# Mutating a nanobody against an endospore appendages core domain-containing protein

The starting design is a 122-residue nanobody (VHH) that sits against an endospore appendages core domain-containing protein from Legionellaceae, with CDR3 running along a target strand and CDR1 and CDR2 meeting the adjoining loop. All structures and binding outcomes here are computed, not measured.

Target sequence: MMKQLNILFLTISMLFTAHQAQAMNLDLAPKGDKVLTNNTMWTIHATCHIHASSAKKTIKIHGVKNNSQVNGKSLNAGQTTSMTVYAEKTVQVTAEPGAQVSIMNLSNEAVQAVCST

Starting nanobody: QVQLQESGGGLVQAGGSLRLSCAASGSTSRITTMGWYRQAPGKEREFVATIALNGSTTYADSVKGRFTISRDNAKNTVYLQMNSLKPEDTAVYYCAVGLGFWSVDRDDFDYWGQGTQVTVSS

The predicted pose of the binder on its target:
Amino acid sequence: MMKQLNILFLTISMLFTAHQAQAMNLDLAPKGDKVLTNNTMWTIHATCHIHASSAKKTIKIHGVKNNSQVNGKSLNAGQTTSMTVYAEKTVQVTAEPGAQVSIMNLSNEAVQAVCST
Amino acid sequence: QVQLQESGGGLVQAGGSLRLSCAASGSTSRITTMGWYRQAPGKEREFVATIALNGSTTYADSVKGRFTISRDNAKNTVYLQMNSLKPEDTAVYYCAVGLGFWSVDRDDFDYWGQGTQVTVSS
Repeated sequence: MMKQLNILFLTISMLFTAHQAQAMNLDLAPKGDKVLTNNTMWTIHATCHIHASSAKKTIKIHGVKNNSQVNGKSLNAGQTTSMTVYAEKTVQVTAEPGAQVSIMNLSNEAVQAVCST
Repeated sequence: QVQLQESGGGLVQAGGSLRLSCAASGSTSRITTMGWYRQAPGKEREFVATIALNGSTTYADSVKGRFTISRDNAKNTVYLQMNSLKPEDTAVYYCAVGLGFWSVDRDDFDYWGQGTQVTVSS
């Protein structure tokens, strides 16, 4: 019964309370990188919550395809930006259809992000 | 649930061409990413190509210029046109689809087909 109730809640509610814990997770290993792609036909507006230690860490973001924005700063193909992250930070992301970015953790500590639209 | 059915595999001589198809059925309205992977005997499964909902494509370096991925969204079908085939292209080819708005590298495929054999003889 609990499984059926959870499924019903997920399919009906605009806010899937169980599925809000299933927002996209981005785990950046020390010195690791990830490539993110907007797979849709529309612009994505996402809020990403950064979870990291209190020490300042540098994240490098490189635009690979199409156009994106990070906290309002444009990141077109070929452009790079850096940001300092620590503790609990929020980042606003806008990504055009098919936009692709490479995100690199330049630090020696893991950085986690949970992004939701 | 999504079910995937590959077709178009077979035996072909080096230098030849094949076109693979993969039709998705079931709960297909949320499919965003479609792609192809392959696995040769004794090797790990490797990425071949992906195509996003807006038509944006990504290819493995080993197939660039020879393979073309495409999709027909009305038919929920993804294609792989394979030209200038080499014996090294011999593998089982797998169709995959993802439901996420985002992909992280190539980790976001939710459903996989059973595979279709491609054999390229010299």

Numbering is sequential along each chain rather than by an antibody scheme, and mutations are always in the binder.

In CDR3, binder F101, S103 and D105 make backbone hydrogen bonds with target N39, T37 and V35, respectively. Between them, W102 and V104 rest on a largely hydrophobic patch around target M24 and L36. Binder T32, T33, A52 and L53 gather around target N39, while T57 and T58 reach target K65.

## Trial 1: T58E and G100N

In CDR2, T58 hydrogen-bonds to target K65. In CDR3, G100 only grazes target N39. Mutating both is expected to enhance affinity.

E58 hydrogen-bonds to target Q100 instead, N100 makes a backbone hydrogen bond to target N39, and binder L99 gains one to target Q22. The added polar contacts may help, though neither mutation can take sole credit. Both are carried forward.

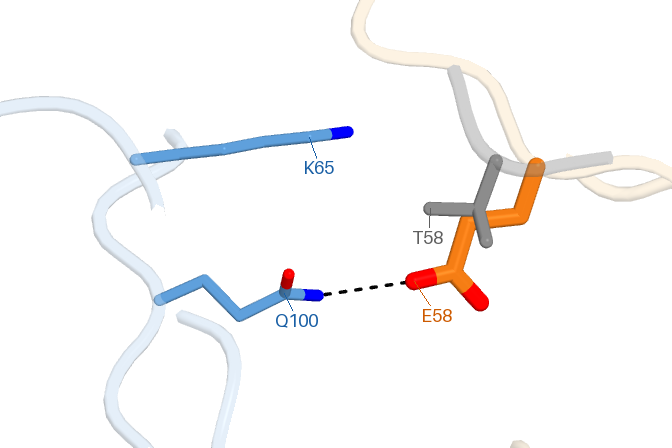
T58E near target K65 and Q100, with the old side chain gray, the new one orange and target residues blue. These views use one predicted model apiece and draw its polar contacts as dashes; the description keeps to bonds found in a majority of the models.

## Trial 2: D105W

D105 in CDR3 lies against target K34, forms a salt bridge with it and hydrogen-bonds to the backbone of target V35. Tryptophan here is expected to reduce affinity sharply.

No reliable binding pose emerges. A bulky, uncharged ring probably fits poorly where a small acid meets a lysine and an exposed backbone. D105 stays.

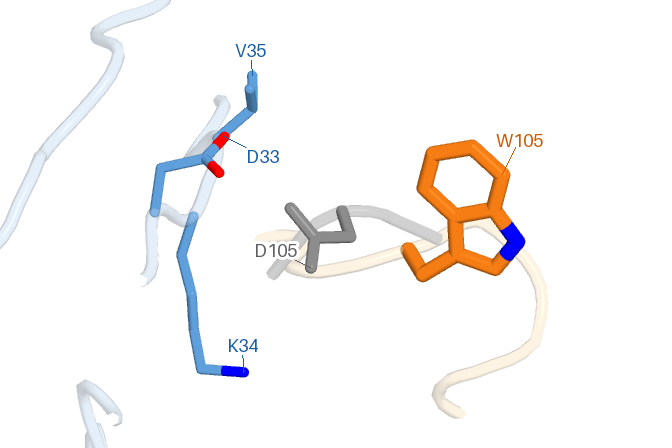
D105W beside target D33, K34 and V35.

## Trial 3: N100R

N100 contacts target N39 through a backbone hydrogen bond. Changing it to arginine is expected to enhance affinity.

R100 only brushes target Q22, A23 and N39. Elsewhere, binder N54 gains hydrogen bonds to the backbone of target N38 and T40, while T32 loses contact with N39. The benefit may be indirect, since arginine's own contacts don't explain it. R100 joins the best design so far.

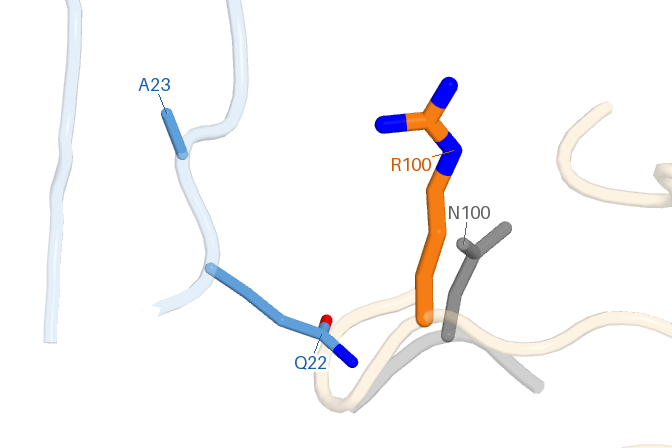
N100R with target Q22 and A23.

## Trial 4: D105K

This trial turns D105, the partner of target K34 and V35, into lysine. The charge reversal is expected to reduce affinity.

K105 finds no stable contact with the target. It likely faces repulsion from K34, and it cannot accept hydrogen bonds through its side chain as aspartate does. The mutation is dropped.

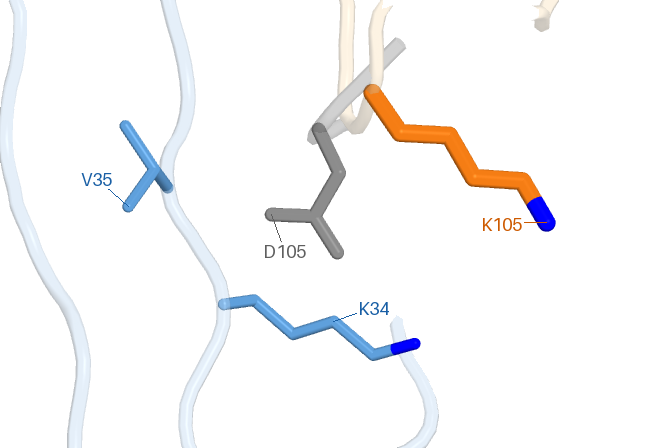
D105K next to target K34 and V35.

## Trial 5: L53F and R100G

L53 in CDR2 shares a backbone hydrogen bond with target N39 and leans on target M41. R100 lightly contacts target Q22, A23 and N39. Together, the mutations are expected to reduce affinity greatly.

The complex cannot be modelled with confidence. Phenylalanine may crowd the target loop, and glycine may loosen CDR3, although the starting design accommodates G100. The causes can't be separated, and neither mutation is kept.

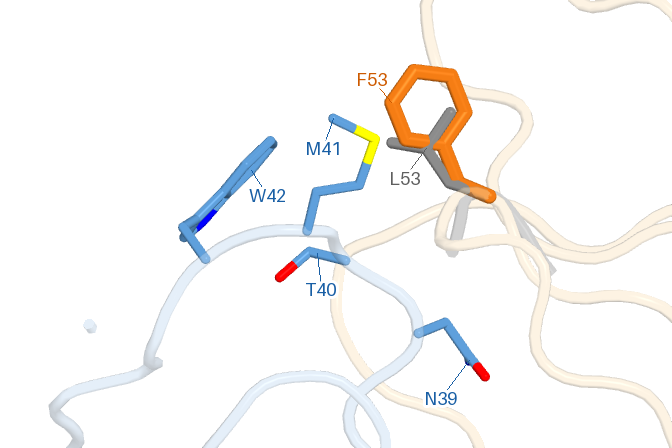
L53F by target N39, T40, M41 and W42.

## Trial 6: W102F

In the best design so far, W102 of CDR3 nestles against target M24, I44 and A46. With phenylalanine, affinity is expected to stay about the same.

F102 contacts target M24, T37, N38, I44 and A95, and binder F101 gains a backbone hydrogen bond to N39. Either aromatic ring seems able to cover this greasy patch. With no clear gain, W102 stays.

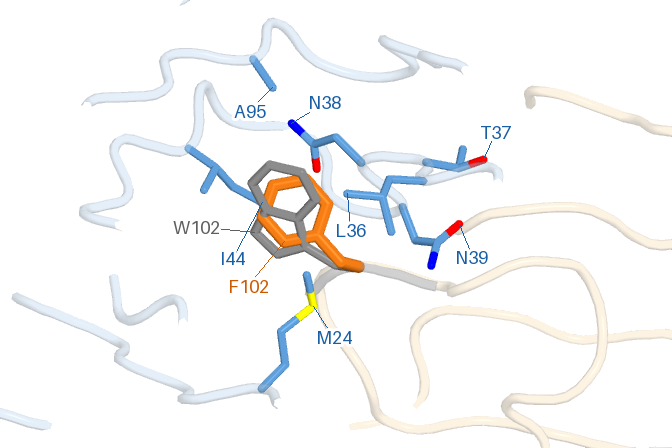
W102F among target M24, L36, T37, N38, I44 and A95.

## Trial 7: N54T and R100T

N54 in CDR2 hydrogen-bonds to the backbone of target N38 and T40, while R100 skims target Q22, A23 and N39. Threonine at both positions is expected to reduce affinity.

T54 rests on target M41 and P97 without those bonds, and T100 makes a backbone hydrogen bond to N39. Binder A52 and L53 lose their contacts with N39. A looser CDR2 grip is a plausible cause, but losing arginine may also matter. Both mutations are discarded.

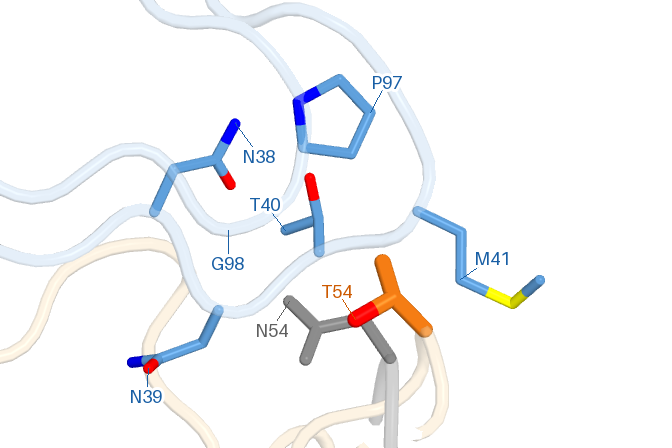
N54T near target N38, T40, M41 and P97.

## Trial 8: L53G and W102F

L53 touches target N39 and M41, and W102 touches target M24, I44 and A46. Replacing them with glycine and phenylalanine is expected to reduce affinity.

G53 keeps the backbone bond to N39 but loses M41, while F102 still covers the hydrophobic patch. Binder N54 loses its bonds to target N38 and T40, and V104 leaves target M24. Because W102F alone is about neutral, suspicion falls on glycine, which removes packing and may make CDR2 floppier. Neither is retained.

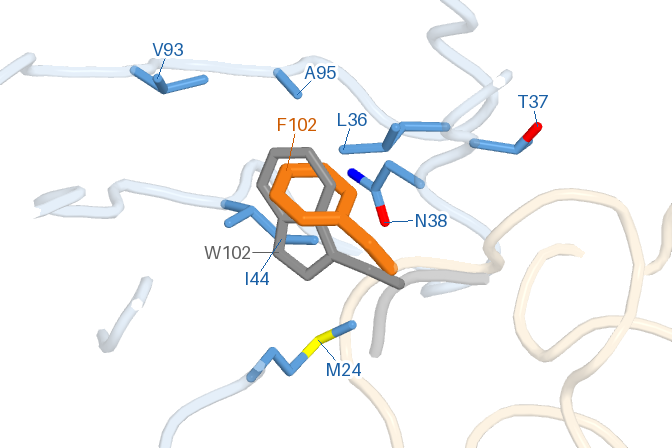
W102F with target M24, L36, N38, I44 and A95.

## Trial 9: S103W and D105Y

S103 in CDR3 pairs its backbone with target T37, and D105 engages target K34 and V35. Aromatics at both sites are expected to reduce affinity by a wide margin.

There is no trustworthy pose to inspect. The result resembles D105W, so replacing the acid with a ring could be enough to explain it, leaving the role of W103 unclear. The pair is dropped.

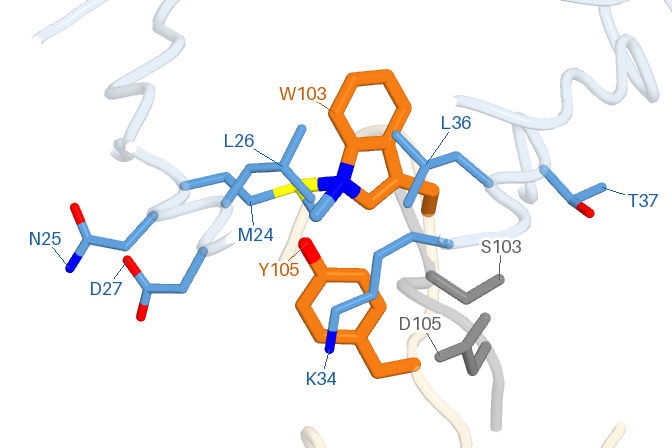
S103W and D105Y near target M24, L26, K34, L36 and T37.

## Trial 10: W102P and S103N

W102 sits on target M24, I44 and A46, next to the backbone bond between S103 and target T37. This pair of mutations is expected to reduce affinity severely.

The binder again has no dependable placement. Proline is the likelier cause, since it removes the aromatic surface and constrains a backbone that pairs with the target on either side. Asparagine is not tested alone, however. Both original residues stay.

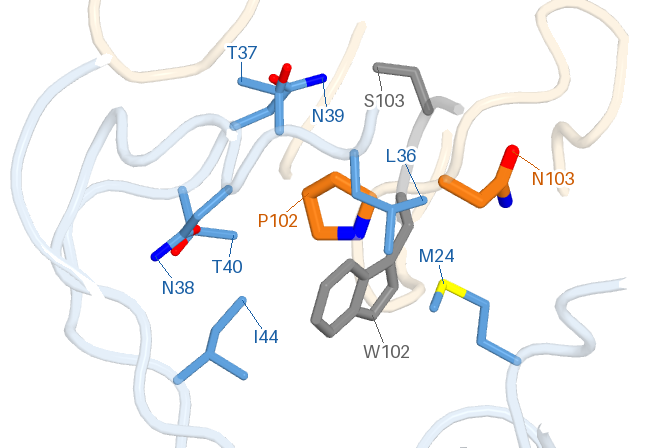
W102P and S103N by target M24, L36, T37, N39 and I44.

## Trial 11: L53V and V104I

L53 contacts target N39 and M41, and V104 in CDR3 lies on target M24 and K34. These two conservative mutations are expected to enhance affinity.

V53 gives up the backbone bond to N39 but rests on target T40 and M41. I104 adds target L36 to its contacts. Binder N54 and D108 gain hydrogen bonds to N39, while T33 loses one. Snugger hydrophobic packing may be responsible, at either site or both. The two mutations are carried forward.

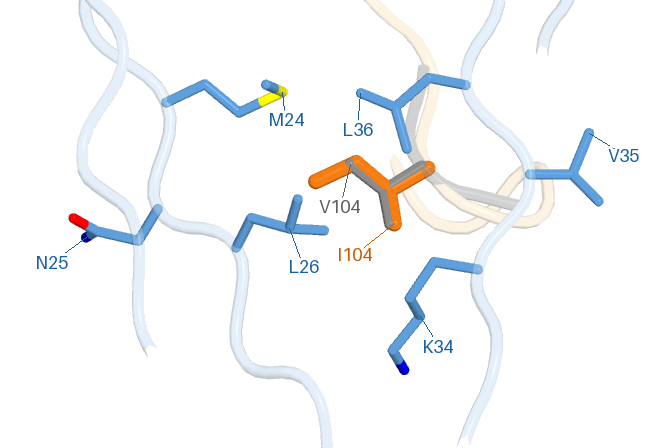
V104I against target M24, K34 and L36.

## Trial 12: R30Q

R30 in CDR1 makes only glancing contact with target Q20. Glutamine is expected to leave affinity essentially unchanged.

Q30 just reaches target A18, and binder D108 loses its hydrogen bond to N39. This position seems too peripheral for the swap to matter much. R30 stays.

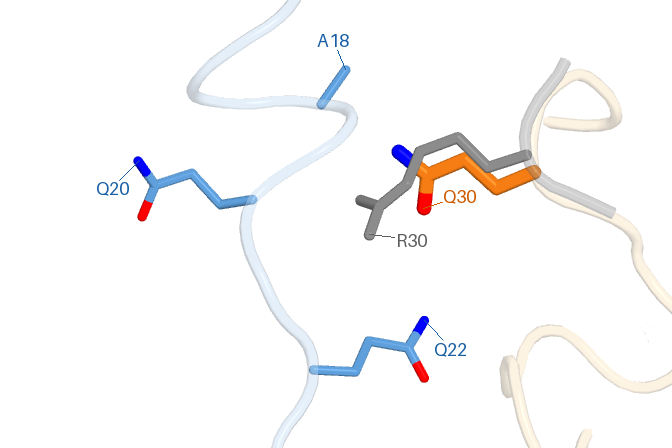
R30Q near target A18, Q20 and Q22.

## Trial 13: S103R and I104G

S103 is backbone-paired with target T37, and I104 covers target M24, K34 and L36. Arginine and glycine here are expected to have little net effect on affinity.

R103 keeps the backbone bond and adds packing on target N39, and binder N54 gains contact with target P97. G104 hardly reaches target V35 and L36, while D105 loses its K34 salt bridge and its backbone pairing with V35. Gains may offset losses, suggesting that even the salt bridge is not indispensable. Neither mutation is adopted.

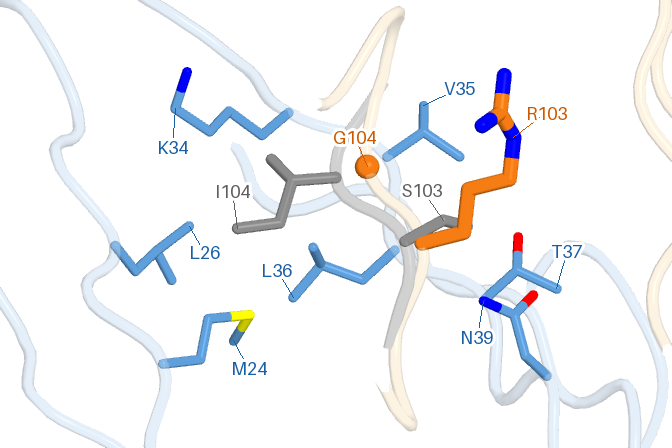
S103R and I104G along target M24, K34, V35, L36, T37 and N39.

## Trial 14: A52R

A52 in CDR2 sets its methyl group against target N39. Extending it to arginine is expected to enhance affinity.

R52 lies across target T37 and N39 and hydrogen-bonds to N39, and binder T32 regains contact with that residue. A long side chain with a hydrogen-donating tip probably suits this polar surface, reaching where alanine cannot. R52 enters the best design so far.

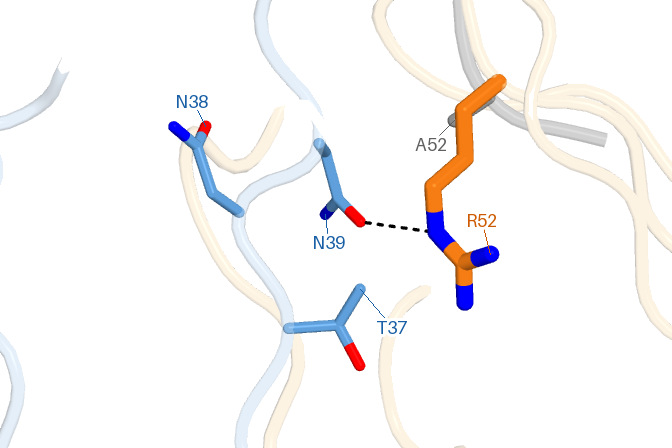
A52R beside target T37, N38 and N39.

## Trial 15: F101Y

F101 in CDR3 rests on target Q22, T40 and W42, with backbone hydrogen bonds to Q22 and N39. Affinity is expected to hold roughly steady with tyrosine.

Y101 preserves the packing and the N39 bond but loses the bond to Q22. The ring appears to do the work, with no evident partner for the added hydroxyl. F101 stays.

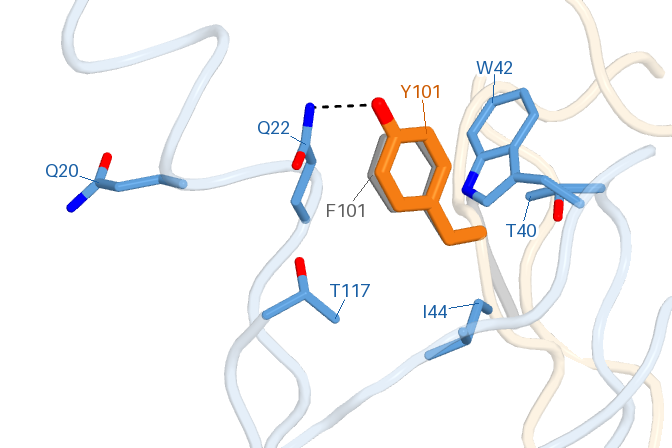
F101Y among target Q22, T40 and W42.

## Trial 16: T32V and F101Y

T32 in CDR1 leans on target N39, and F101 contacts target Q22, N39, T40 and W42. Little change in affinity is expected from mutating both.

V32 touches N39 just as threonine does, and Y101 retains all of phenylalanine's contacts. Similar shapes probably account for the similar result. Neither mutation is kept.

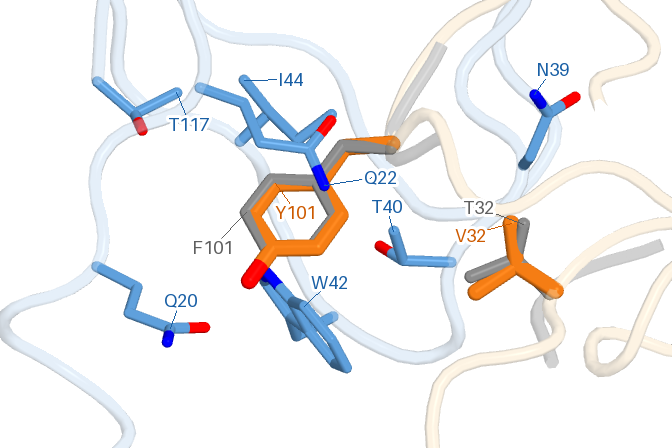
T32V and F101Y with target Q22, N39, T40 and W42.

## The final design

The overall best design comes from trial 14 and carries A52R, L53V, T58E, G100R and V104I. Its interface is modelled with confidence, and it is expected to have much higher affinity than the starting design.

Final nanobody: QVQLQESGGGLVQAGGSLRLSCAASGSTSRITTMGWYRQAPGKEREFVATIRVNGSTEYADSVKGRFTISRDNAKNTVYLQMNSLKPEDTAVYYCAVGLRFWSIDRDDFDYWGQGTQVTVSS

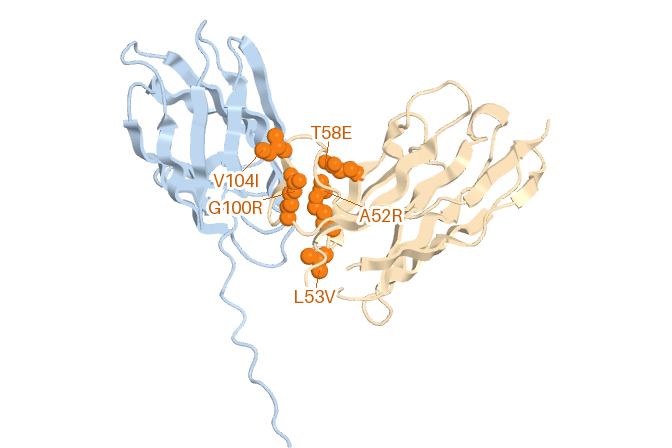
The whole final complex, with the target pale blue, the binder pale orange and side chains that differ from the start as orange spheres.

## What this target wants from a binder

The predictions favor a CDR3 whose backbone pairs with target V35, T37 and N39 through binder positions 105, 103 and 101. They favor phenylalanine or tyrosine at 101 against target T40 and W42, tryptophan or phenylalanine at 102 over target M24 and I44, and aspartate at 105 facing target K34. Isoleucine suits 104, although glycine is tolerated alongside R103.

Target N39 is the hub where all three CDRs meet. Around it, the predictions favor arginine at binder 52, a medium-sized aliphatic residue such as valine at 53, and asparagine at 54 to bond with the target loop's backbone. Arginine is also favored at 100, perhaps indirectly. The support for V53, N54, E58 and I104 comes only from paired mutations.

The clearest things to avoid are lysine and tryptophan at 105. Tyrosine there, proline at 102, glycine or phenylalanine at 53, and threonine at 54 are also suspect, though each is predicted to weaken binding only in a trial with a second mutation.